Side-chain changes in an antibody Fv modeled against a bacterial acetyltransferase

The binder covered a surface of bacterial [ribosomal protein bS18]-alanine N-acetyltransferase formed by helices and neighboring strands and loops, where acidic side chains lay beside leucines, tyrosines and arginines.

Target sequence: MDKLVIRDMGEEDILEVVNIEQVSFSTPWSEQSFLRELYRKYSIMKVAVFRDKIIGYICADYKFHEACILNLAVHPDYRRRGVATILMNNVINELKNRGCVFLYLKVRFSNTGAKEFYKRFGFKTESIRKKYYSNPDEDALVMMGRL

Starting Fv: VH: EVQLQQSGAELVKPGASVKLSCTASGFTFLASVIHWVKQRPEQGLEWIGRILIQLGSIKYDPKFQGKATITADTSSNTAYLQLSSLTSEDTAVYYCARLSHSYYWGQGTTLTVSS VL: DIVLTQSQKFMSTSVGDRVSVTCKASQNVNSRLAWYQQKPGQSPKALIYSASLRASGVPDRFTGSGSGTDFTLTISNVQSEDLAEYFCQQSASLPLTFGGGTKLEIK

Structure prediction before any mutation:
């Protein structure tokens, strides 16, 4: 992806981000959830921009030596072109620079594609959270990677 | 192509109010965030507040609570800054701006408060 | 409120030189820092956003670096038209705040 730019998310991005969120998840974050996370202390909120269009985003937080990927999505028309990998690498590099050692995330138990994606980054299943997701009700896999 | 056209210079008396305008073109106003910034010589730039146009959500710097009122009219693609109970401390240049990924500033409106 | 400190109020340089303008934040802003140029009688113009990304139309002699609390705007091969005041601005927390500015003079 030539001319792909990863930059900080801003308030003007939220509408495009929510549009991707709503077609990507059965329980999408609200506009207000993104605004709240944008200003949360120790948050990392990034967008992937291609030809002035937001085509993906990643949201993370961190505390001391631990961090969590809270949300990651790519616009349906731009999937399988390495955008999620570029977003992940950008955030991982920033977290390493801040001294984070452990990175956690949650995925739906049934989401084989996301599990395979995160395994390529060295994430392994850490635990299971019963009925963490809804619509439909589903367990979450908690995965962990060492930075 | 992006433009933020601000209203002209104002000369007003202490204690009065003034309403400054900022008309947008070249982008989707409804999907934007408009900020207001005050600039005085030697005091630099001060953020007054912003409005998320679609939500109608407004935030102010606490220093400007009660002094500033931000509004917008989506039918005219215009944002407004009203300043009340004017004093000499309100003499400044006032900018409307986009302060996110589309960094663009209006030309500024000079407000002079003089008895 | 996050305070942005530009310790150098004035800097003097010559055409062709390299100059660095610094900005220190009172708390972590990650990479949510922008740099502006303001020439006399003009409105501010964005140079750098997200700490290191150049705004559209900005010459590559302007570079931004840093993260967290310590940030630098570097102007390589300074040109006479670079006579201006330079401000940093953070967008990590409301209220948005600006540095006090650094006036660059060209000898």
């Amino acid at each position: 992806m030539d001319k792909l730019v990863i930059r900080d998310m801003g308030e003007e991005d939220i509408l495009e981000v929510v549009n991707i969120e709503q077609v990507s998840f059965s329980t999408p974050w609200s506009e207000q959830s993104f605004l709240r996370e944008l200003y949360r202390k120790y948050s990392i909120m990034k967008v992937a921009v291609f030809r002035d269009k937001i085509i993906g985003y990643i949201c993370a937080d961190y505390k001391f030596h631990e961090a969590c990927i809270l949300n990651l999505a790519v616009h349906p028309d731009y999937r399988r072109r390495g955008v999620a990998t570029i977003l992940m690498n950008n955030v991982i590099n920033e977290l390493k620079n801040r001294g984070c050692v452990f990175l956690y995330l949650k995925v739906r138990f049934s989401n084989t594609g996301a599990k395979e994606f995160y395994k390529r980054f060295g994430f392994k299943t850490e635990s299971i959270r019963k009925k963490y997701y809804s619509n439909p009700d589903e367990d979450a896999l908690v995965m962990m990677g060492r930075l | 192509e992006v433009q933020l056209q601000q209203s002209g210079a104002e000369l007003v008396k202490p204690g009065a109010s003034v309403k400054l305008s900022c008309t947008a073109s070249g982008f989707t106003f409804l999907a934007s965030v408009i900020h207001w910034v005050k600039q005085r010589p030697e005091q630099g730039l001060e953020w007054i507040g912003r409005i998320l146009i679609q939500l109608g959500s407004i935030k102010y710097d606490p220093k400007f609570q009660g002094k500033a009122t931000i509004t917008a009219d989506t039918s005219s693609n215009t944002a407004y800054l009203q300043l009340s109970s004017l004093t000499s401390e309100d003499t400044a240049v006032y900018y409307c701006a986009r302060l996110s990924h589309s960094y663009y500033w209006g030309q500024g409106t000079t407000l002079t408060v003089s008895s | 409120d996050i305070v942005l400190t530009q310790s150098q109020k004035f800097m003097s340089t010559s055409v062709g030189d390299r100059v660095s303008v610094t900005c220190k934040a009172s708390q972590n802003v990650n990479s949510r820092l922008a740099w502006y140029q303001q020439k006399p009688g003009q409105s501010p113009k964005a140079l750098i956003y997200s700490a290191s990304l150049r705004a559209s139309g900005v010459p590559d002699r302007f570079t931004g670096s840093g993260s967290g609390t310590d940030f630098t705007l570097t102007i390589s091969n300074v040109q006479s038209e670079d006579l201006a005041e330079y401000f940093c601005q953070q967008s990590a927390s409301l209220p948005l705040t600006f540095g006090g500015g650094t006036k660059l003079e060209i000898k």

All structures and binding outcomes were predicted from models of the complex, not measured. Binder residues carry H: or L: for the heavy or light chain, target residues have no prefix, and numbering is sequential along each chain. Each mutant was built on the best design so far, and its changes were carried forward only where stated.

The first mutant carried H:L52I, at a CDR-H2 leucine that rested against L35. For binding to the target, the change was predicted to be neutral. Isoleucine kept that contact and also reached E11, suggesting that either aliphatic shape fitted.

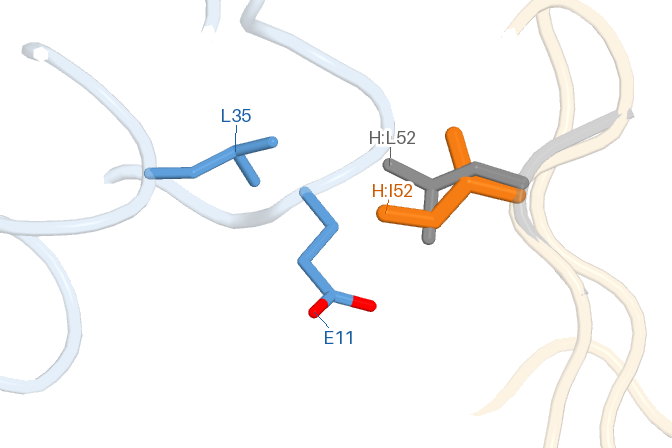
H:L52I beside E11 and L35, with the old side chain gray, the new one orange and target residues blue. Only one of the repeated predictions is pictured each time, with dashes for its possible hydrogen bonds; a bond that most other predictions lack is treated as absent in the text.

L:N28M, L:R32M, L:L53E and L:A92L were made together. L:N28 had hydrogen-bonded to Y62 and R98, and L:R32 to D8 and the L38 backbone; L:L53 had lain against R7, and L:A92 had grazed L38 and Y39. This mutant was expected to grip far more loosely than the best design so far. It could not be placed reliably, possibly because the methionines removed polar side-chain contacts.

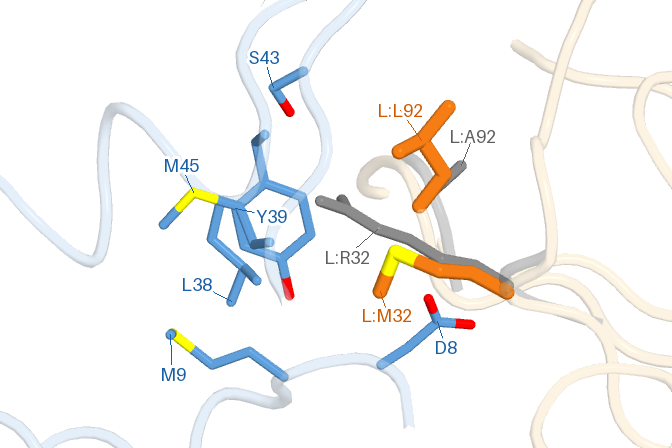
L:R32M and L:A92L overlaid on the earlier pose, near D8, L38 and Y39.

L:N30Q and L:S93A replaced an asparagine bonded to Y62, R98 and the S43 backbone, and a serine that brushed Y39. The predicted consequence was preserved binding. Glutamine kept the S43 bond and still lay against R98. Hydrogen bonds to Y62 and R98 disappeared, including those from L:N28, as did the bond from L:S31 to D8, so these appeared dispensable.

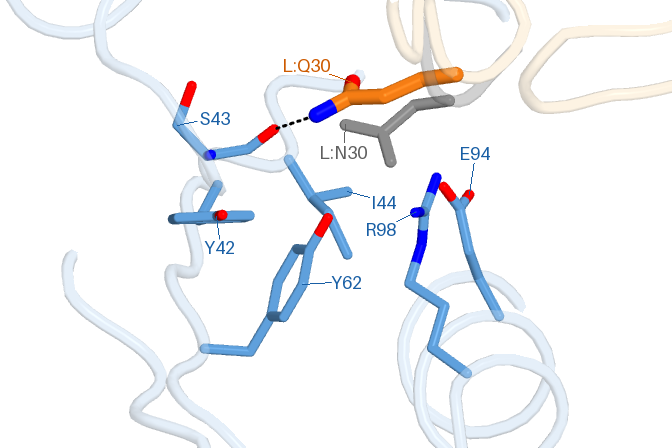
L:N30Q with S43, Y62 and R98.

H:L52D, H:L55I, H:S102D and L:S31A altered leucines lying on L35 and E31, a serine at the edge of E12, and a serine bonded to D8 and K46. Relative to the best design so far, they greatly weakened the modeled association. No dependable complex emerged. Placing aspartate between hydrophobic L35 and acidic E11 was a plausible cause, although it was not tested alone.

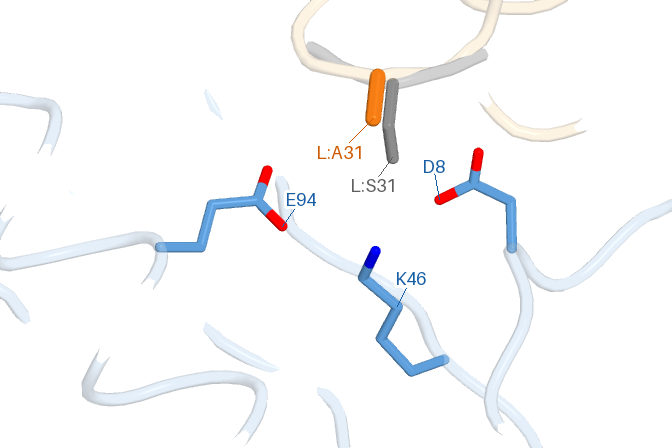
L:S31A overlaid on the earlier pose, near D8, K46 and E94.

Another mutant combined H:R50T, H:L52V, H:L55V and H:R98S. The arginines had formed salt bridges with E11 and E12, respectively, and the leucines had covered L35 and E31. Swapping in these residues was predicted to leave a much weaker binder. Its position on the target was uncertain, but losing positive charges opposite the glutamates while shortening both leucines probably cost both attraction and packing.

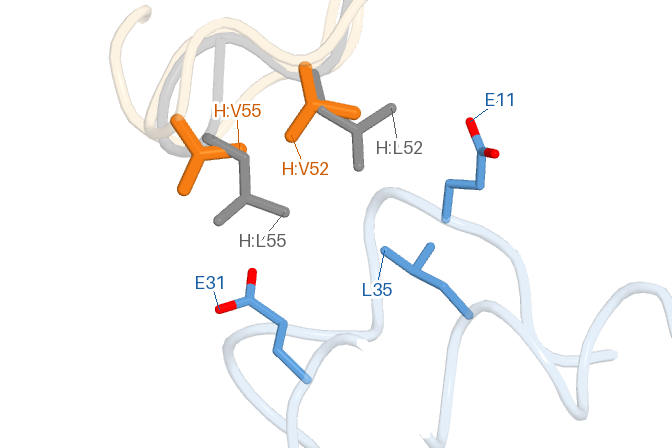
H:L55V and H:L52V overlaid on the earlier pose, near E11, E31 and L35.

H:V33Y, L:S31R, L:Y49N and L:S91V spanned both chains. H:V33 had sat against E11 and E12, L:S31 had bonded to D8 and K46, framework residue L:Y49 had leaned on R7, and L:S91 had skimmed Y39. Computed affinity came out far behind that of the best design so far. With no trustworthy pose, crowding by the three enlarged side chains remained a conjecture.

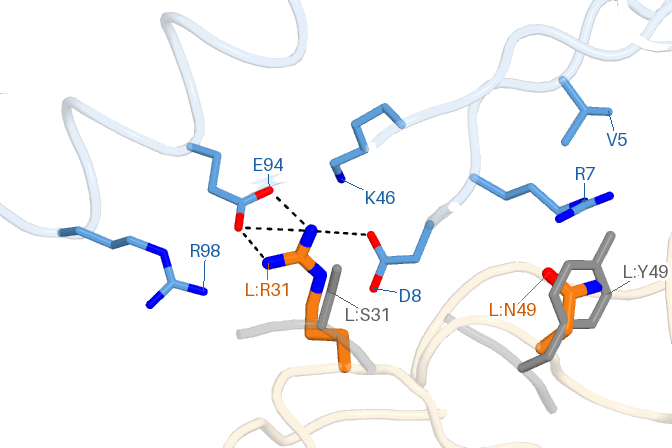
L:S31R and L:Y49N with R7, D8 and K46.

H:V33I alone enlarged the CDR-H1 valine, which touched E11 and E12 and bonded to E12 through its backbone. The change was predicted to be detrimental to binding. Isoleucine still touched both glutamates but lost the hydrogen bond, and light-chain contacts rearranged. The extra methyl group may have shifted the seating of the Fv.

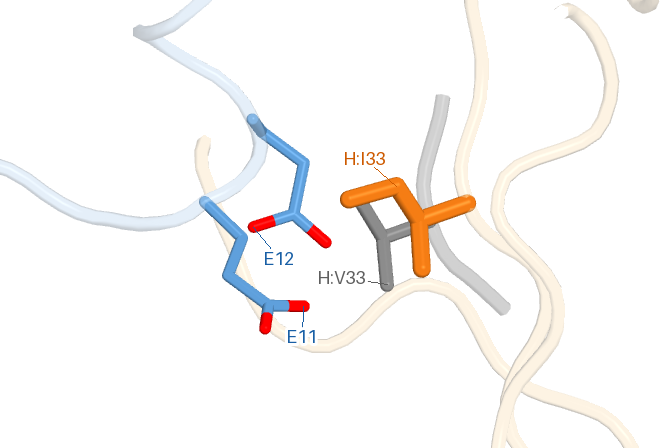
H:V33I with E11 and E12.

In CDR-L3, L:A92R and L:L96H replaced an alanine that scarcely reached L38 and Y39 and a leucine with no persistent contact. Once these changes were made, the binder was expected to grip more tightly, and it became the best design so far. Arginine hydrogen-bonded to the backbone of L38, R40 and K41, and histidine to Y39. Arginine's several donors suit exposed carbonyls at a helix end, although neither change was isolated. The gains apparently outweighed losses that included the H:R98 salt bridge and H:V33 backbone bond to E12.

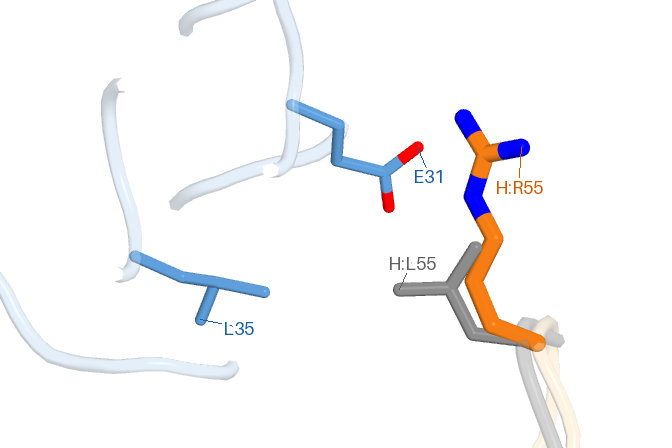

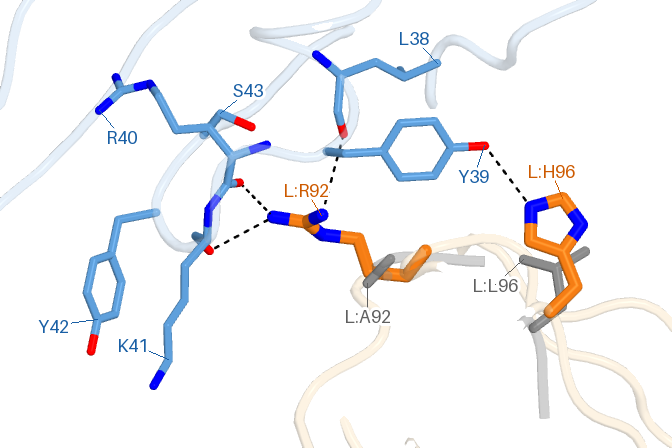

L:A92R and L:L96H with L38, Y39, R40 and K41.

L:S50N, L:L53Q, L:S91A and L:R92S followed. L:S50 had touched R7, L:L53 both V5 and R7, and L:S91 only the edge of Y39, while L:R92 had held the target backbone. The computed consequence was greatly weakened binding, with no reliable placement. Serine was probably too short to replace the arginine's bonds, though the other changes may have contributed.

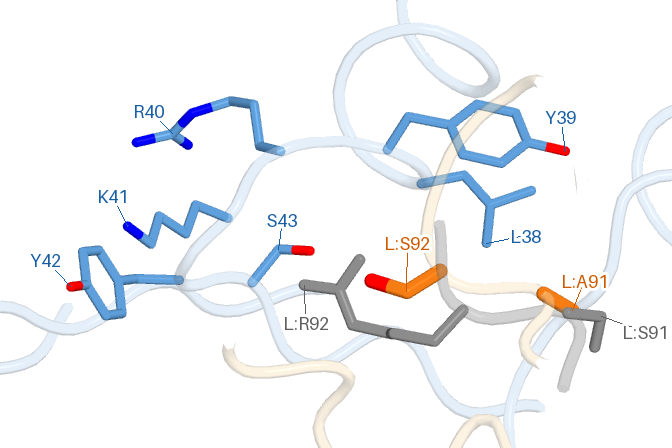
L:R92S and L:S91A with L38, Y39, R40 and K41.

H:S100G removed a CDR-H3 side chain that rested on E12. Swapping in glycine gave a stronger predicted binder, and the change was kept. Glycine made only glancing contact with E12, so the contacts did not explain the gain; the loop may have benefited from extra room or backbone freedom.

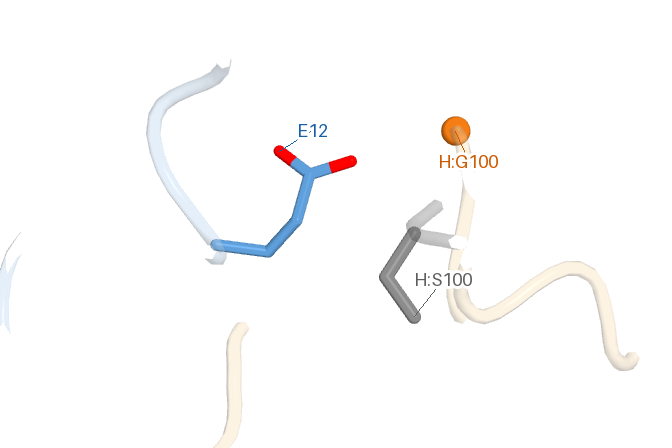
H:S100G with E12.

H:G100Y, H:H101N, L:N30K and L:L94W changed that glycine, a histidine contacting R7, E12 and D13, an asparagine bonded to R98, and a leucine on Y39. Set against the best design so far, predicted affinity came out behind. Tyrosine lay on E12 and tryptophan on E11 and Y39, but H:N101 retained only the D13 bond. Lysine bonded to the S43 backbone while bringing positive charge near R98. Repulsion, lost histidine contacts and the loss of glycine were all possible causes.

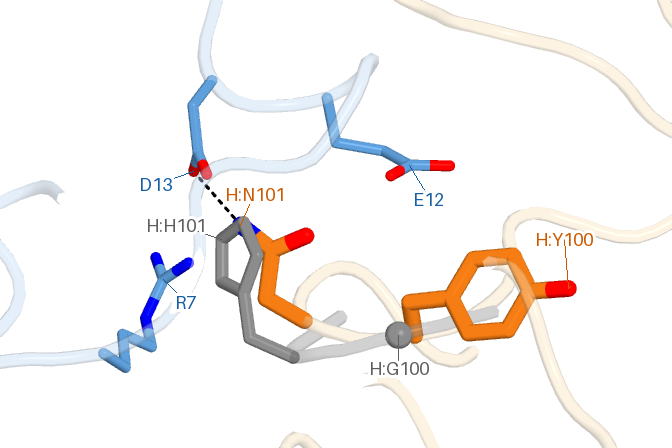
H:H101N and H:G100Y with R7, E12 and D13.

H:L52I, at the leucine on L35, was next paired with H:S57D, at a serine lacking any lasting contact. The pair was predicted to be detrimental. Isoleucine again met E11 and L35, while aspartate just reached L35. Because H:L52I had been neutral earlier, suspicion fell on the aspartate, a charge poorly matched to a hydrophobic patch with acidic neighbors.

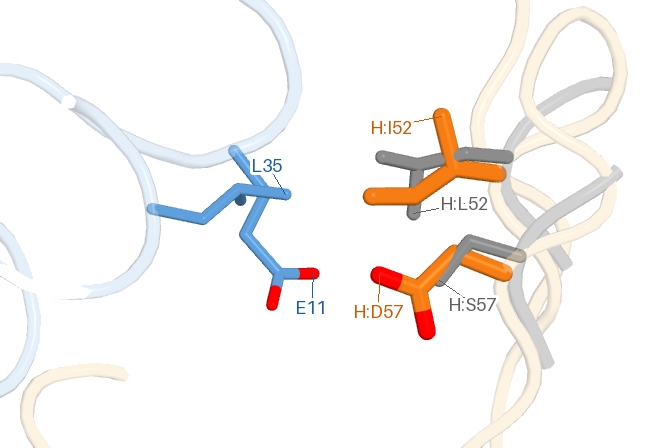
H:L52I and H:S57D with E11 and L35.

H:A31K lengthened a CDR-H1 residue that lightly touched L15. The mutant was expected to grip about as tightly as the best design so far and was not retained. Lysine lay against L15 but formed no salt bridge, and the added packing apparently counted for little.

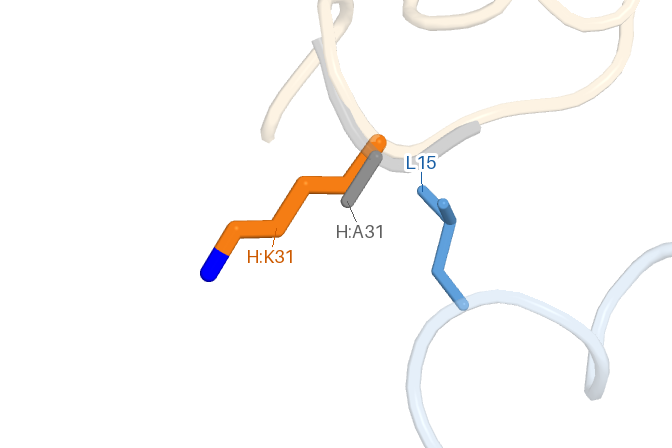
H:A31K with L15.

H:A31K, H:L52I, H:Q54Y and L:N30Q were then combined. H:A31 had grazed L15, H:L52 and H:Q54 had rested on L35 and L15, and L:N30 had bonded to R98. The predicted consequence was strengthened binding, and all four were kept. Lysine met L15, isoleucine met E11 and L35, tyrosine spanned L15 and E31, and glutamine bonded to the S43 backbone. The broad aromatic ring was a plausible contributor, since the other changes had appeared in neutral mutants, but a joint effect could not be excluded.

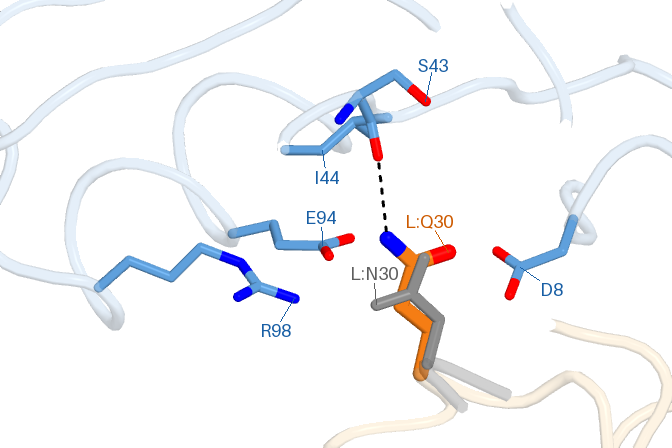
L:N30Q with D8, S43 and R98.

L:S31V, L:R32S, L:L53Y and L:R92K were made on this background. L:S31 had bonded to D8 through its backbone, L:R32 had salt-bridged D8 and held L38, L:L53 had covered V5 and R7, and L:R92 had bonded to the backbone of L38, R40 and K41. Relative to the best design so far, the changes weakened the modeled association. Valine touched D8, serine hydrogen-bonded to it, tyrosine exchanged R7 for a bond to the I6 backbone, and lysine exchanged K41 for S43. These contacts probably failed to repay the lost salt bridge and packing.

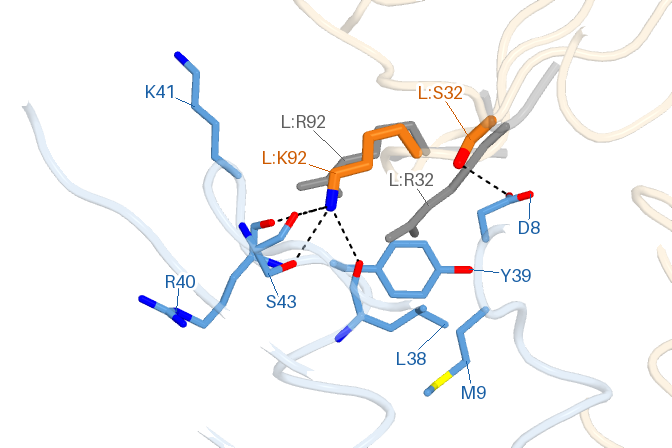
L:R92K and L:R32S with D8, L38, R40, K41 and S43.

The best design overall carried H:A31K, H:L52I, H:Q54Y, H:S100G, L:N30Q, L:A92R and L:L96H. It was predicted to bind far better than the starting Fv, with a confidently modeled interface.

Final Fv: VH: EVQLQQSGAELVKPGASVKLSCTASGFTFLKSVIHWVKQRPEQGLEWIGRIIIYLGSIKYDPKFQGKATITADTSSNTAYLQLSSLTSEDTAVYYCARLGHSYYWGQGTTLTVSS VL: DIVLTQSQKFMSTSVGDRVSVTCKASQNVQSRLAWYQQKPGQSPKALIYSASLRASGVPDRFTGSGSGTDFTLTISNVQSEDLAEYFCQQSRSLPHTFGGGTKLEIK

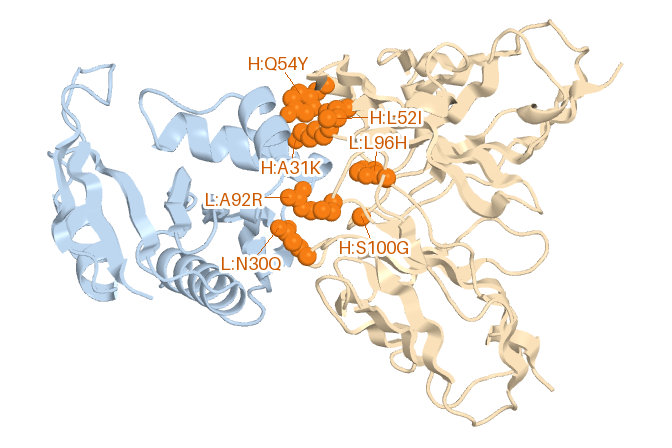
The whole final complex, with the target pale blue, the binder pale orange and side chains that differ from the start as orange spheres.

The predictions favored arginines at H:50, H:98 and L:32, opposite E11, E12 and D8, and another at L:92 to reach the backbone of L38, R40 and K41, accompanied by L:H96 and L:L94 on Y39. They also favored aliphatic side chains at H:52 and H:55 and tyrosine at H:54 over L15, E31 and L35, with H:H101 against R7 and E12. Most of these preferences rested on grouped changes, whereas single changes supported valine at H:33 and glycine at H:100. The models argued against acidic residues in CDR-H2, added bulk at H:33, positive charge beside R98, and replacing the interface arginines with shorter side chains.